Scientist: The target is the type I-E CRISPR-associated protein Cse2/CasB from the Terrabacteria group, possibly just one domain of it.

Target sequence: MASARIKLIEALAMARVINTNSPGKRRNAQLRTIAEILRRLSQQRTVSPETKDMVAALVYCLRAIDDTVEESTRAWEKRGYWKKADDFQQKWWWASLEAQSLEKLVKAGDWHLLPEAMVKLLPRVAHIQLNRMTRDPSLWAGAYEKLVG

Starting minibinder: MTEEEKKELQSREGMELYAEIYREREEVLERAGDDGERRFEAAFELAREAQGRFERMAAEIERL

Folding the sequences together gives this model.
Amino acid sequence: MASARIKLIEALAMARVINTNSPGKRRNAQLRTIAEILRRLSQQRTVSPETKDMVAALVYCLRAIDDTVEESTRAWEKRGYWKKADDFQQKWWWASLEAQSLEKLVKAGDWHLLPEAMVKLLPRVAHIQLNRMTRDPSLWAGAYEKLVG
Amino acid sequence: MTEEEKKELQSREGMELYAEIYREREEVLERAGDDGERRFEAAFELAREAQGRFERMAAEIERL
């Protein structure tokens, strides 16, 4: 229960951030989650059930990034900022493509492609400094079954 | 260095590092031969090493 209270305080802090956050701050939170998962994946030695959950969670993180990009570009397009919206879409278009690629890998069971997929994502989170791990394994628990089911 | 400048440097250096690793991947897989398990193990080890190189780069740029 003491641990649950601390987690509640942290969740309320995250909720305050989410409730007031721009799409950009929400994207940064997803980028950190991706970075932490990639570090954990690099420590795996086989494609275990947890490995599959973590890769499925990457798909959801990338979709969430794409959702925030669509939100930002739509808002700018409504105000006539077409160049800004286009430039931003070009900066972030990789997120939806990588989400689709990883989803295909997971659903087809093409796990031999996993190492390459991990390396391909690394430059996208290269600016994230991981001094400590902040994401709880519950973030990916069940994600594989959710994605493929 | 400003945070914006660090992010730009990290992005540029990160893409260069990725290109280097991508070229290494071809050599690594060629040396592993055509056995699927040996190829997977070699590719995974390269991914582990890549993770370390990117984390080291991030730490070095952060100190600028």

Colleague: All structures and effects here come from computation, not from experiment.

Scientist: Is Y18D in the binder something I'd regret ordering, binding-wise?

Colleague: Probably; predicted binding gets far worse. Y18, on the binder's first helix, lies against target V119, K120 and P123. With aspartate, the model finds no reliable placement for the binder. A short, charged side chain is likely a poor substitute for a ring covering that largely nonpolar surface. We keep the starting design.

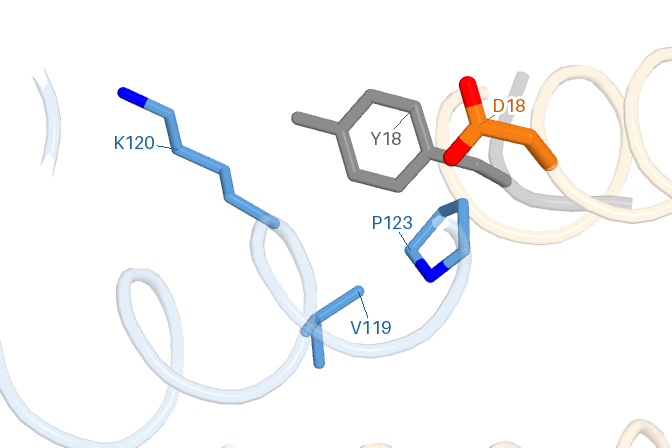
Y18D beside target V119, K120 and P123, with the old side chain gray, the new one orange and target residues blue. The close-ups each come from a single predicted structure, whose polar contacts are dashed; the description keeps to bonds found in a majority of the models.

Scientist: Give a verdict on R48E+A50L+E55D: tighter, looser, or same binding?

Colleague: Much looser, by prediction. On the second helix, E48 trades contact with target S42 for a salt bridge to target R45, L50 meets target L122 instead of V119, and D55 keeps the salt bridge to target R39. But the binder moves, and its first helix exchanges several contacts. The new charge pair doesn't rescue the set, so we drop it.

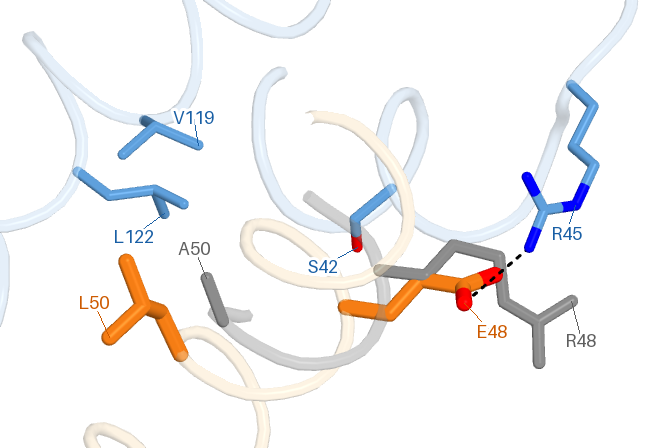
R48E and A50L with target S42, R45, V119 and L122.

Scientist: Would G14S+F44W+E62R hurt the binder's grip on the target?

Colleague: No, it is predicted to improve it. S14 rests against target P123, which glycine only grazed, and R62 makes fuller contact with target Q129. W44 gives up target L41 and S42, keeps Q44, P115 and M118, and adds L114. It also hydrogen-bonds to the backbone of target Q44, which phenylalanine's ring cannot do. The credit can't be divided, and all three swaps enter the best design so far.

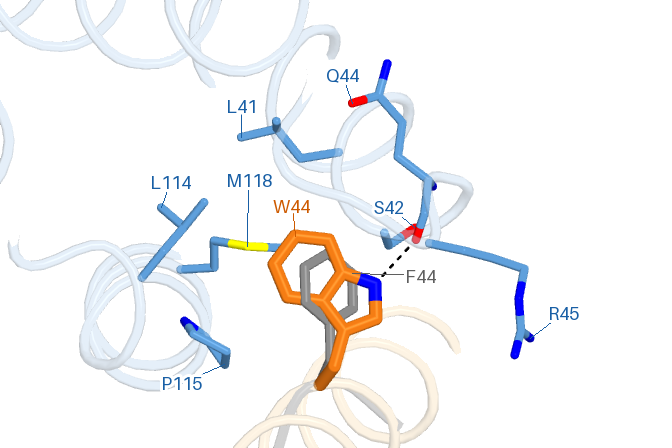
F44W among target L41, S42, Q44, R45, L114, P115 and M118.

Scientist: Does Q51M tend to improve or spoil binding?

Colleague: It spoils it in the prediction. Q51, on the second helix, touches target R39 and S42. Methionine keeps R39 but leaves S42 for target L38 and L122. Binder R48 settles against target S42, while binder A50 loses target V119. Reaching those leucines looks attractive, and the contacts don't explain the decline. Q51 stays.

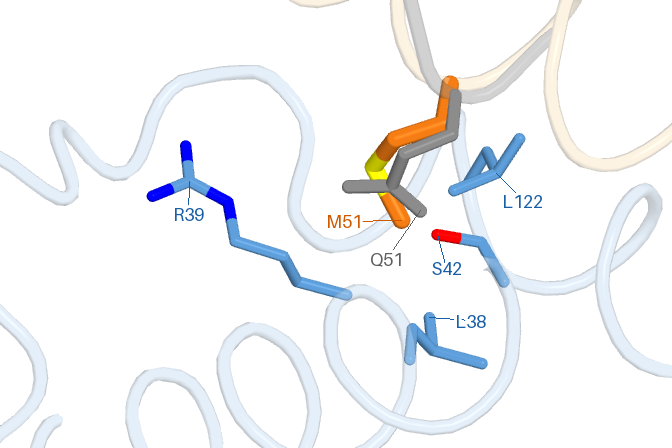
Q51M with target L38, R39, S42 and L122.

Scientist: Consider F40P+W44F+R62S. Does it raise, lower, or preserve binding?

Colleague: It lowers predicted binding sharply. F40's contacts with target H112 and P115 disappear, and proline may also strain the second helix. F44 holds only target P115, without tryptophan's hydrogen bond. S62 hardly reaches target Q129, although binder A58's backbone gains a hydrogen bond to it. The combined losses plausibly explain the result, and none of the swaps is kept.

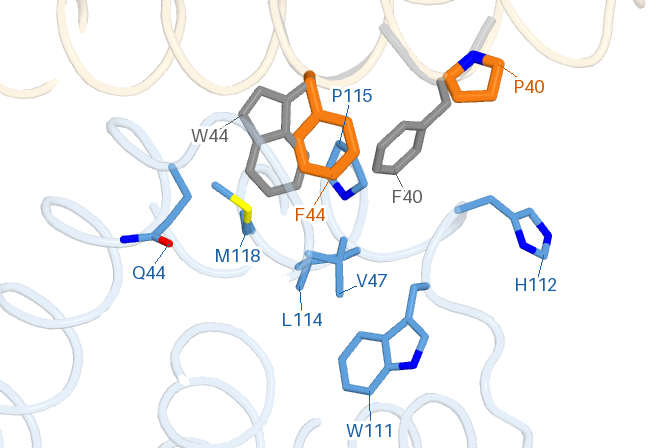
W44F and F40P with target Q44, V47, W111, H112, L114, P115 and M118.

Scientist: Is A43I an upgrade over the best design so far?

Colleague: No, it's a large predicted downgrade. Both side chains touch target P115, but with isoleucine, binder M15 loses target P123 and binder A50 loses target V119. I infer that the second helix sits too close to the target here to take extra bulk without disturbing contacts elsewhere. Alanine stays.

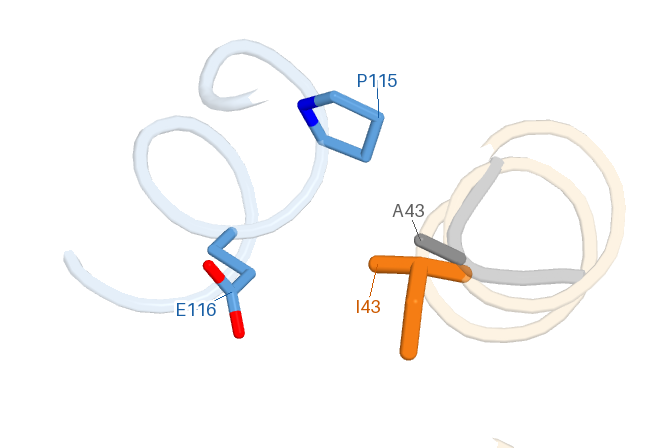
A43I beside target P115 and E116.

Scientist: Would I regret ordering Q10W+F54L+E55D?

Colleague: Probably; binding is predicted to be far worse. Beforehand, Q10 touches target H127, F54 covers target L122, P123 and A126, and E55 pairs with target R39. The variant has no trustworthy bound arrangement, so I can't describe new contacts or single out a swap. We set it aside.

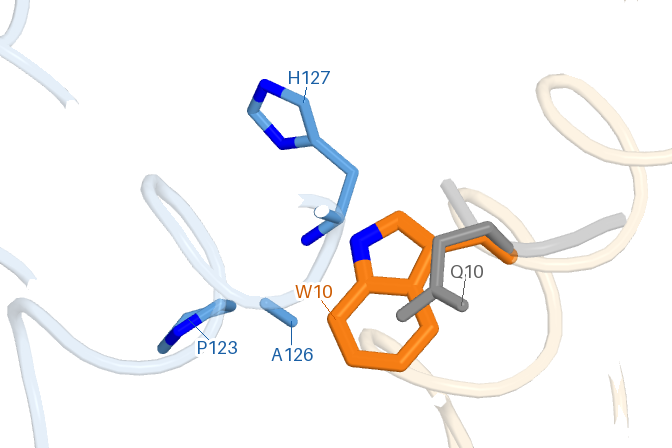
Q10W near target P123, A126 and H127, with the variant laid onto the earlier design's pose.

Scientist: Tighter, looser, or the same for M15A+I21L+R62A?

Colleague: About the same, as modelled. A15 loses methionine's contact with target P123, and A62 only brushes target Q129. Meanwhile L21 reaches target V119 better than isoleucine did, and binder Q10 gains target A126. Gains may offset losses, or these contacts may matter little. The best design so far stands.

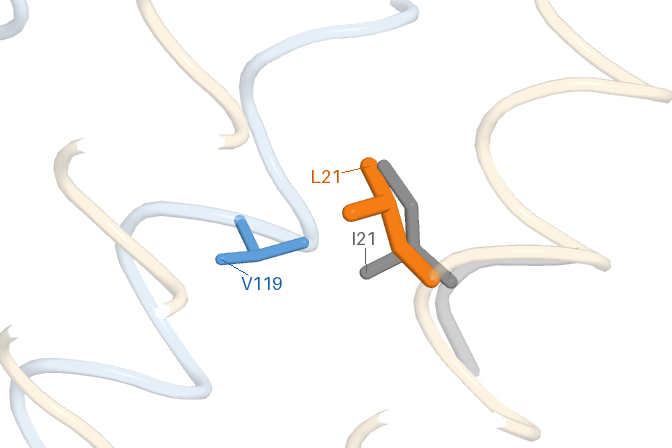
I21L beside target V119.

Scientist: Would A50E hurt the grip?

Colleague: No, predicted binding holds about steady. Glutamate touches target V119 as alanine did, perhaps through its nonpolar stem. However, the binder adopts a different pose, so this doesn't show that the original arrangement accepts a charge there. We keep A50.

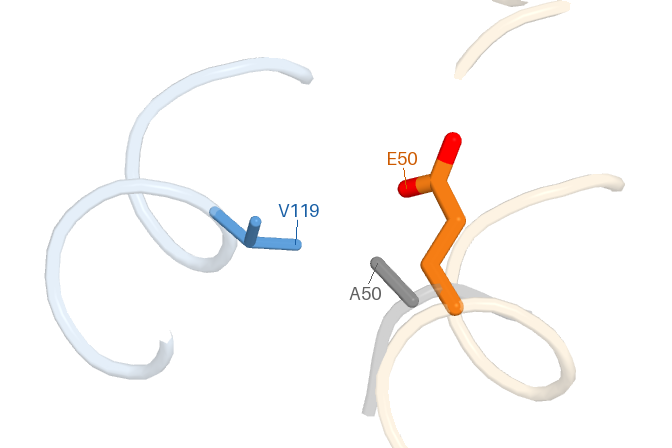
A50E beside target V119, with the old binder laid onto the new pose.

Scientist: Does Q10A+A47V+Q51Y tend to improve or spoil binding?

Colleague: It spoils predicted binding badly, and the binder docks differently. A10 leaves target H127 and just skims H112. Binder position 47 moves from target P115 to V119 and P123, and position 51 from target R39 and S42 to E116 and K120. Added bulk on the second helix may prevent the original fit, though no swap is isolated. None is kept.

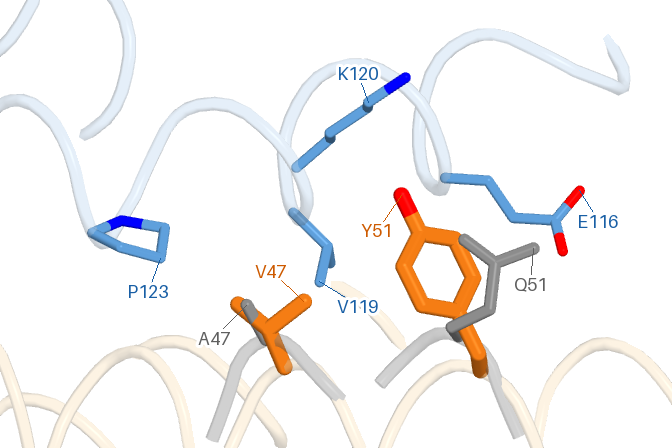
Q51Y and A47V with target E116, V119, K120 and P123, with the old binder laid onto the new pose.

Scientist: Consider Q51V. Does it raise, lower, or preserve binding?

Colleague: It roughly preserves predicted binding. Valine keeps target S42 and exchanges R39 for L122. Binder R48 and A50 change just as they did with methionine, so those changes can't explain the difference. Perhaps a compact side chain that retains target S42 fits more easily. With no gain, Q51 stays.

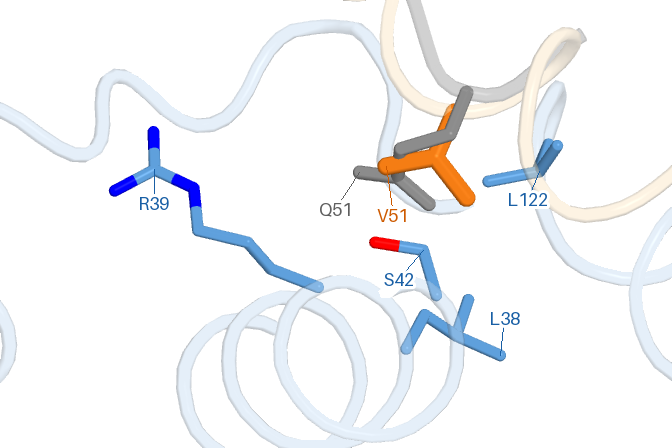
Q51V with target L38, R39, S42 and L122.

Scientist: Is F54I an upgrade over the best design so far?

Colleague: No, it's a steep downgrade in the prediction. F54 spans target L122, P123 and A126, whereas I54 ends up against target P115 and E116 as the binder slides. Binder S14 and M15 lose target P123, and binder Y18 loses target K120. The broad ring seems to hold both helices in position, so we keep it.

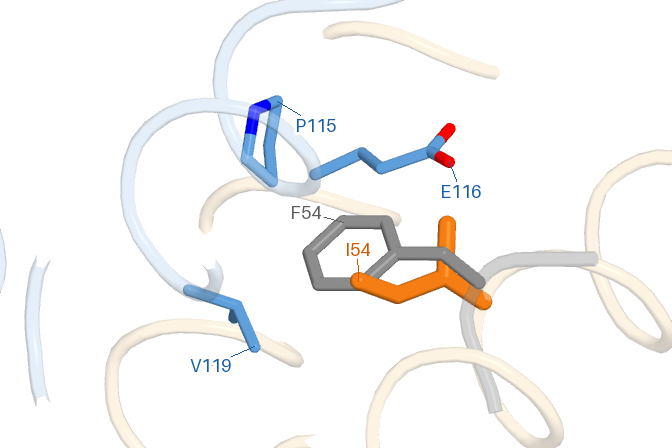
F54I with target P115, E116 and V119, with the old binder laid onto the new pose.

Scientist: Is F40E an order I'd regret?

Colleague: Not really; predicted binding is essentially unchanged. Glutamate keeps target H112 but loses P115, and binder W44 loses its hydrogen bond to target Q44. The contacts don't explain that tolerance, but it suggests that neither the ring at binder position 40 nor that bond is indispensable. We stay with F40.

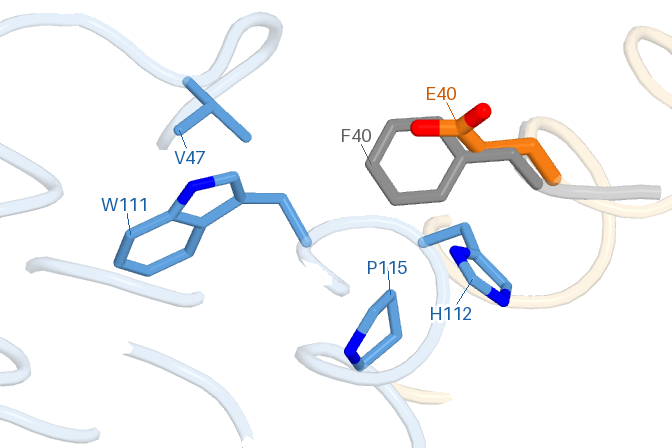
F40E with target V47, W111, H112 and P115.

Scientist: What's the verdict on Y18N+A43M+E55D: tighter, looser, or the same?

Colleague: Predicted to be much looser. N18 keeps only target P123, and M43 spreads from target P115 to E116 and V119. D55 still pairs with target R39. Binder S14 and M15 lose target P123, and binder A47 moves from target P115 to M118. This fits the earlier costs of shrinking Y18 and enlarging A43, without separating them. We discard the set.

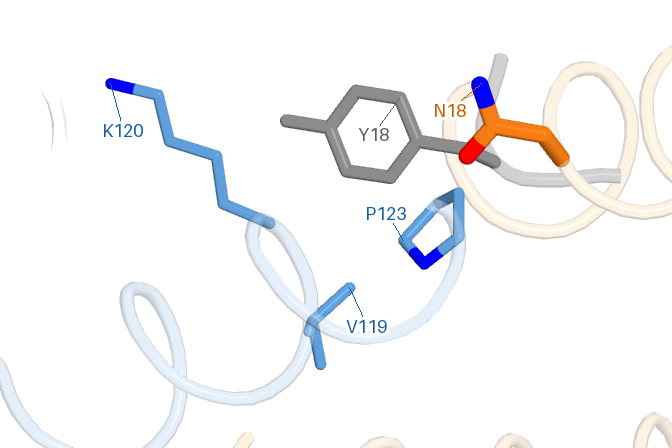
Y18N beside target V119, K120 and P123.

Scientist: Would R48S+F54M+R62S hurt the grip?

Colleague: Yes, it is expected to weaken binding. S48 keeps the hydrogen bond to target S42's backbone and replaces an awkward like-charge approach to target R45 with a hydrogen bond. Binder W44 gains contacts too. But M54 loses target A126, S62 nearly lets go of target Q129, and binder A50 loses target V119. Those losses may outweigh the gains, and nothing carries forward.

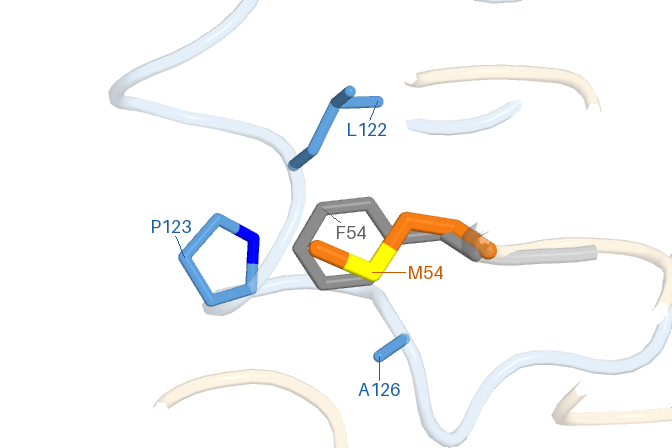
F54M with target L122, P123 and A126.

Scientist: Does Q10W alone tend to improve or spoil binding?

Colleague: It improves predicted binding. Glutamine touched only target H127, while tryptophan covers target P123, A126 and H127 and hydrogen-bonds to P123's backbone. Binder A58 now meets target H127, and binder R62 hydrogen-bonds to that histidine's backbone. A large ring with a donor NH seems to suit this helix end and loop. The earlier collapse with Q10W therefore probably came from F54L, E55D or the combination. W10 joins the best design so far.

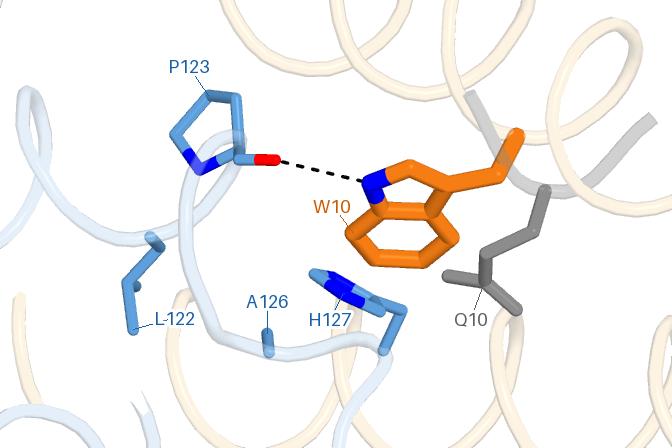
Q10W with target L122, P123, A126 and H127.

Scientist: Consider F40V+A43K+E55A. Does it raise, lower, or preserve binding?

Colleague: It greatly lowers predicted binding. V40 loses target V47, H112 and P115, and A55 gives up the salt bridge to target R39. The binder shifts, taking K43 from target P115 to P123 and A126, while binder W44 loses target Q44 and binder Q51 loses target R39. Bulk at position 43 is again a suspect, but only one among several. We drop these swaps.

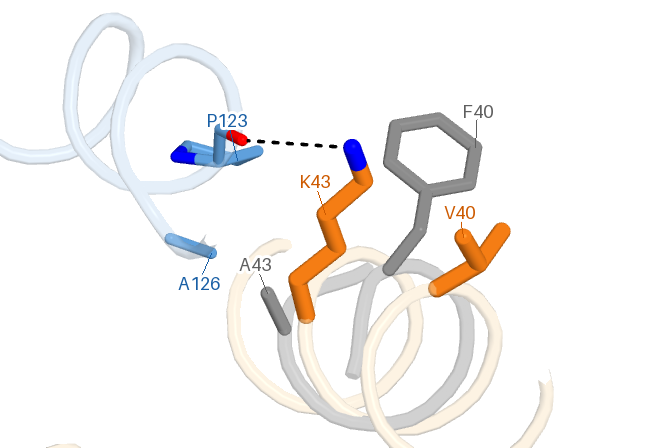
F40V and A43K with target P123 and A126, with the old binder laid onto the new pose.

Scientist: Which design comes out best overall?

Colleague: The one carrying Q10W+G14S+F44W+E62R. It is predicted to bind better than the start, with a confidently modelled interface.

Final sequence: MTEEEKKELWSRESMELYAEIYREREEVLERAGDDGERRFEAAWELAREAQGRFERMAAEIRRL

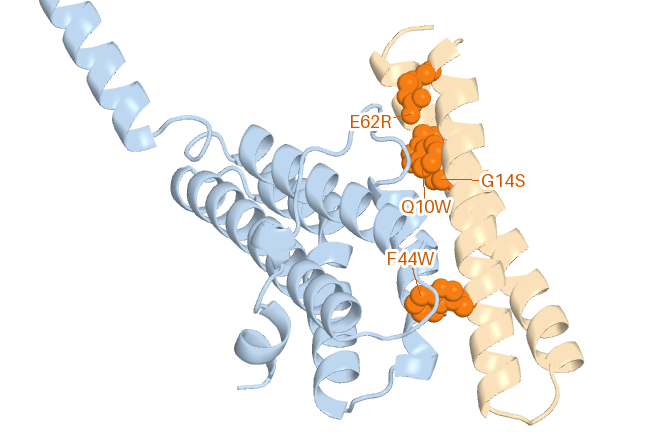
The whole final complex, with the target pale blue, the binder pale orange and side chains that differ from the start as orange spheres.

Scientist: So what does this target want from a binder?

Colleague: The predictions favor aromatic cover over the target's largely nonpolar surface from P115 to H127. Single swaps support binder Y18 against target V119, K120 and P123, binder F54 against target L122, P123 and A126, and binder W10 against target P123, A126 and H127. Binder W44, by target Q44, P115 and M118, is favored alongside S14 and R62, though its own share is unresolved.

They also favor a small side chain at binder position 43, and possibly 47, both facing target P115. Binder position 51 takes glutamine or valine better than methionine, and position 40 tolerates glutamate. Binder R25 and E55 form salt bridges with target E116 and R39, but neither is tested alone. Avoid shrinking the rings at binder positions 18 and 54, crowding position 43, or trusting a new contact without checking what it displaces.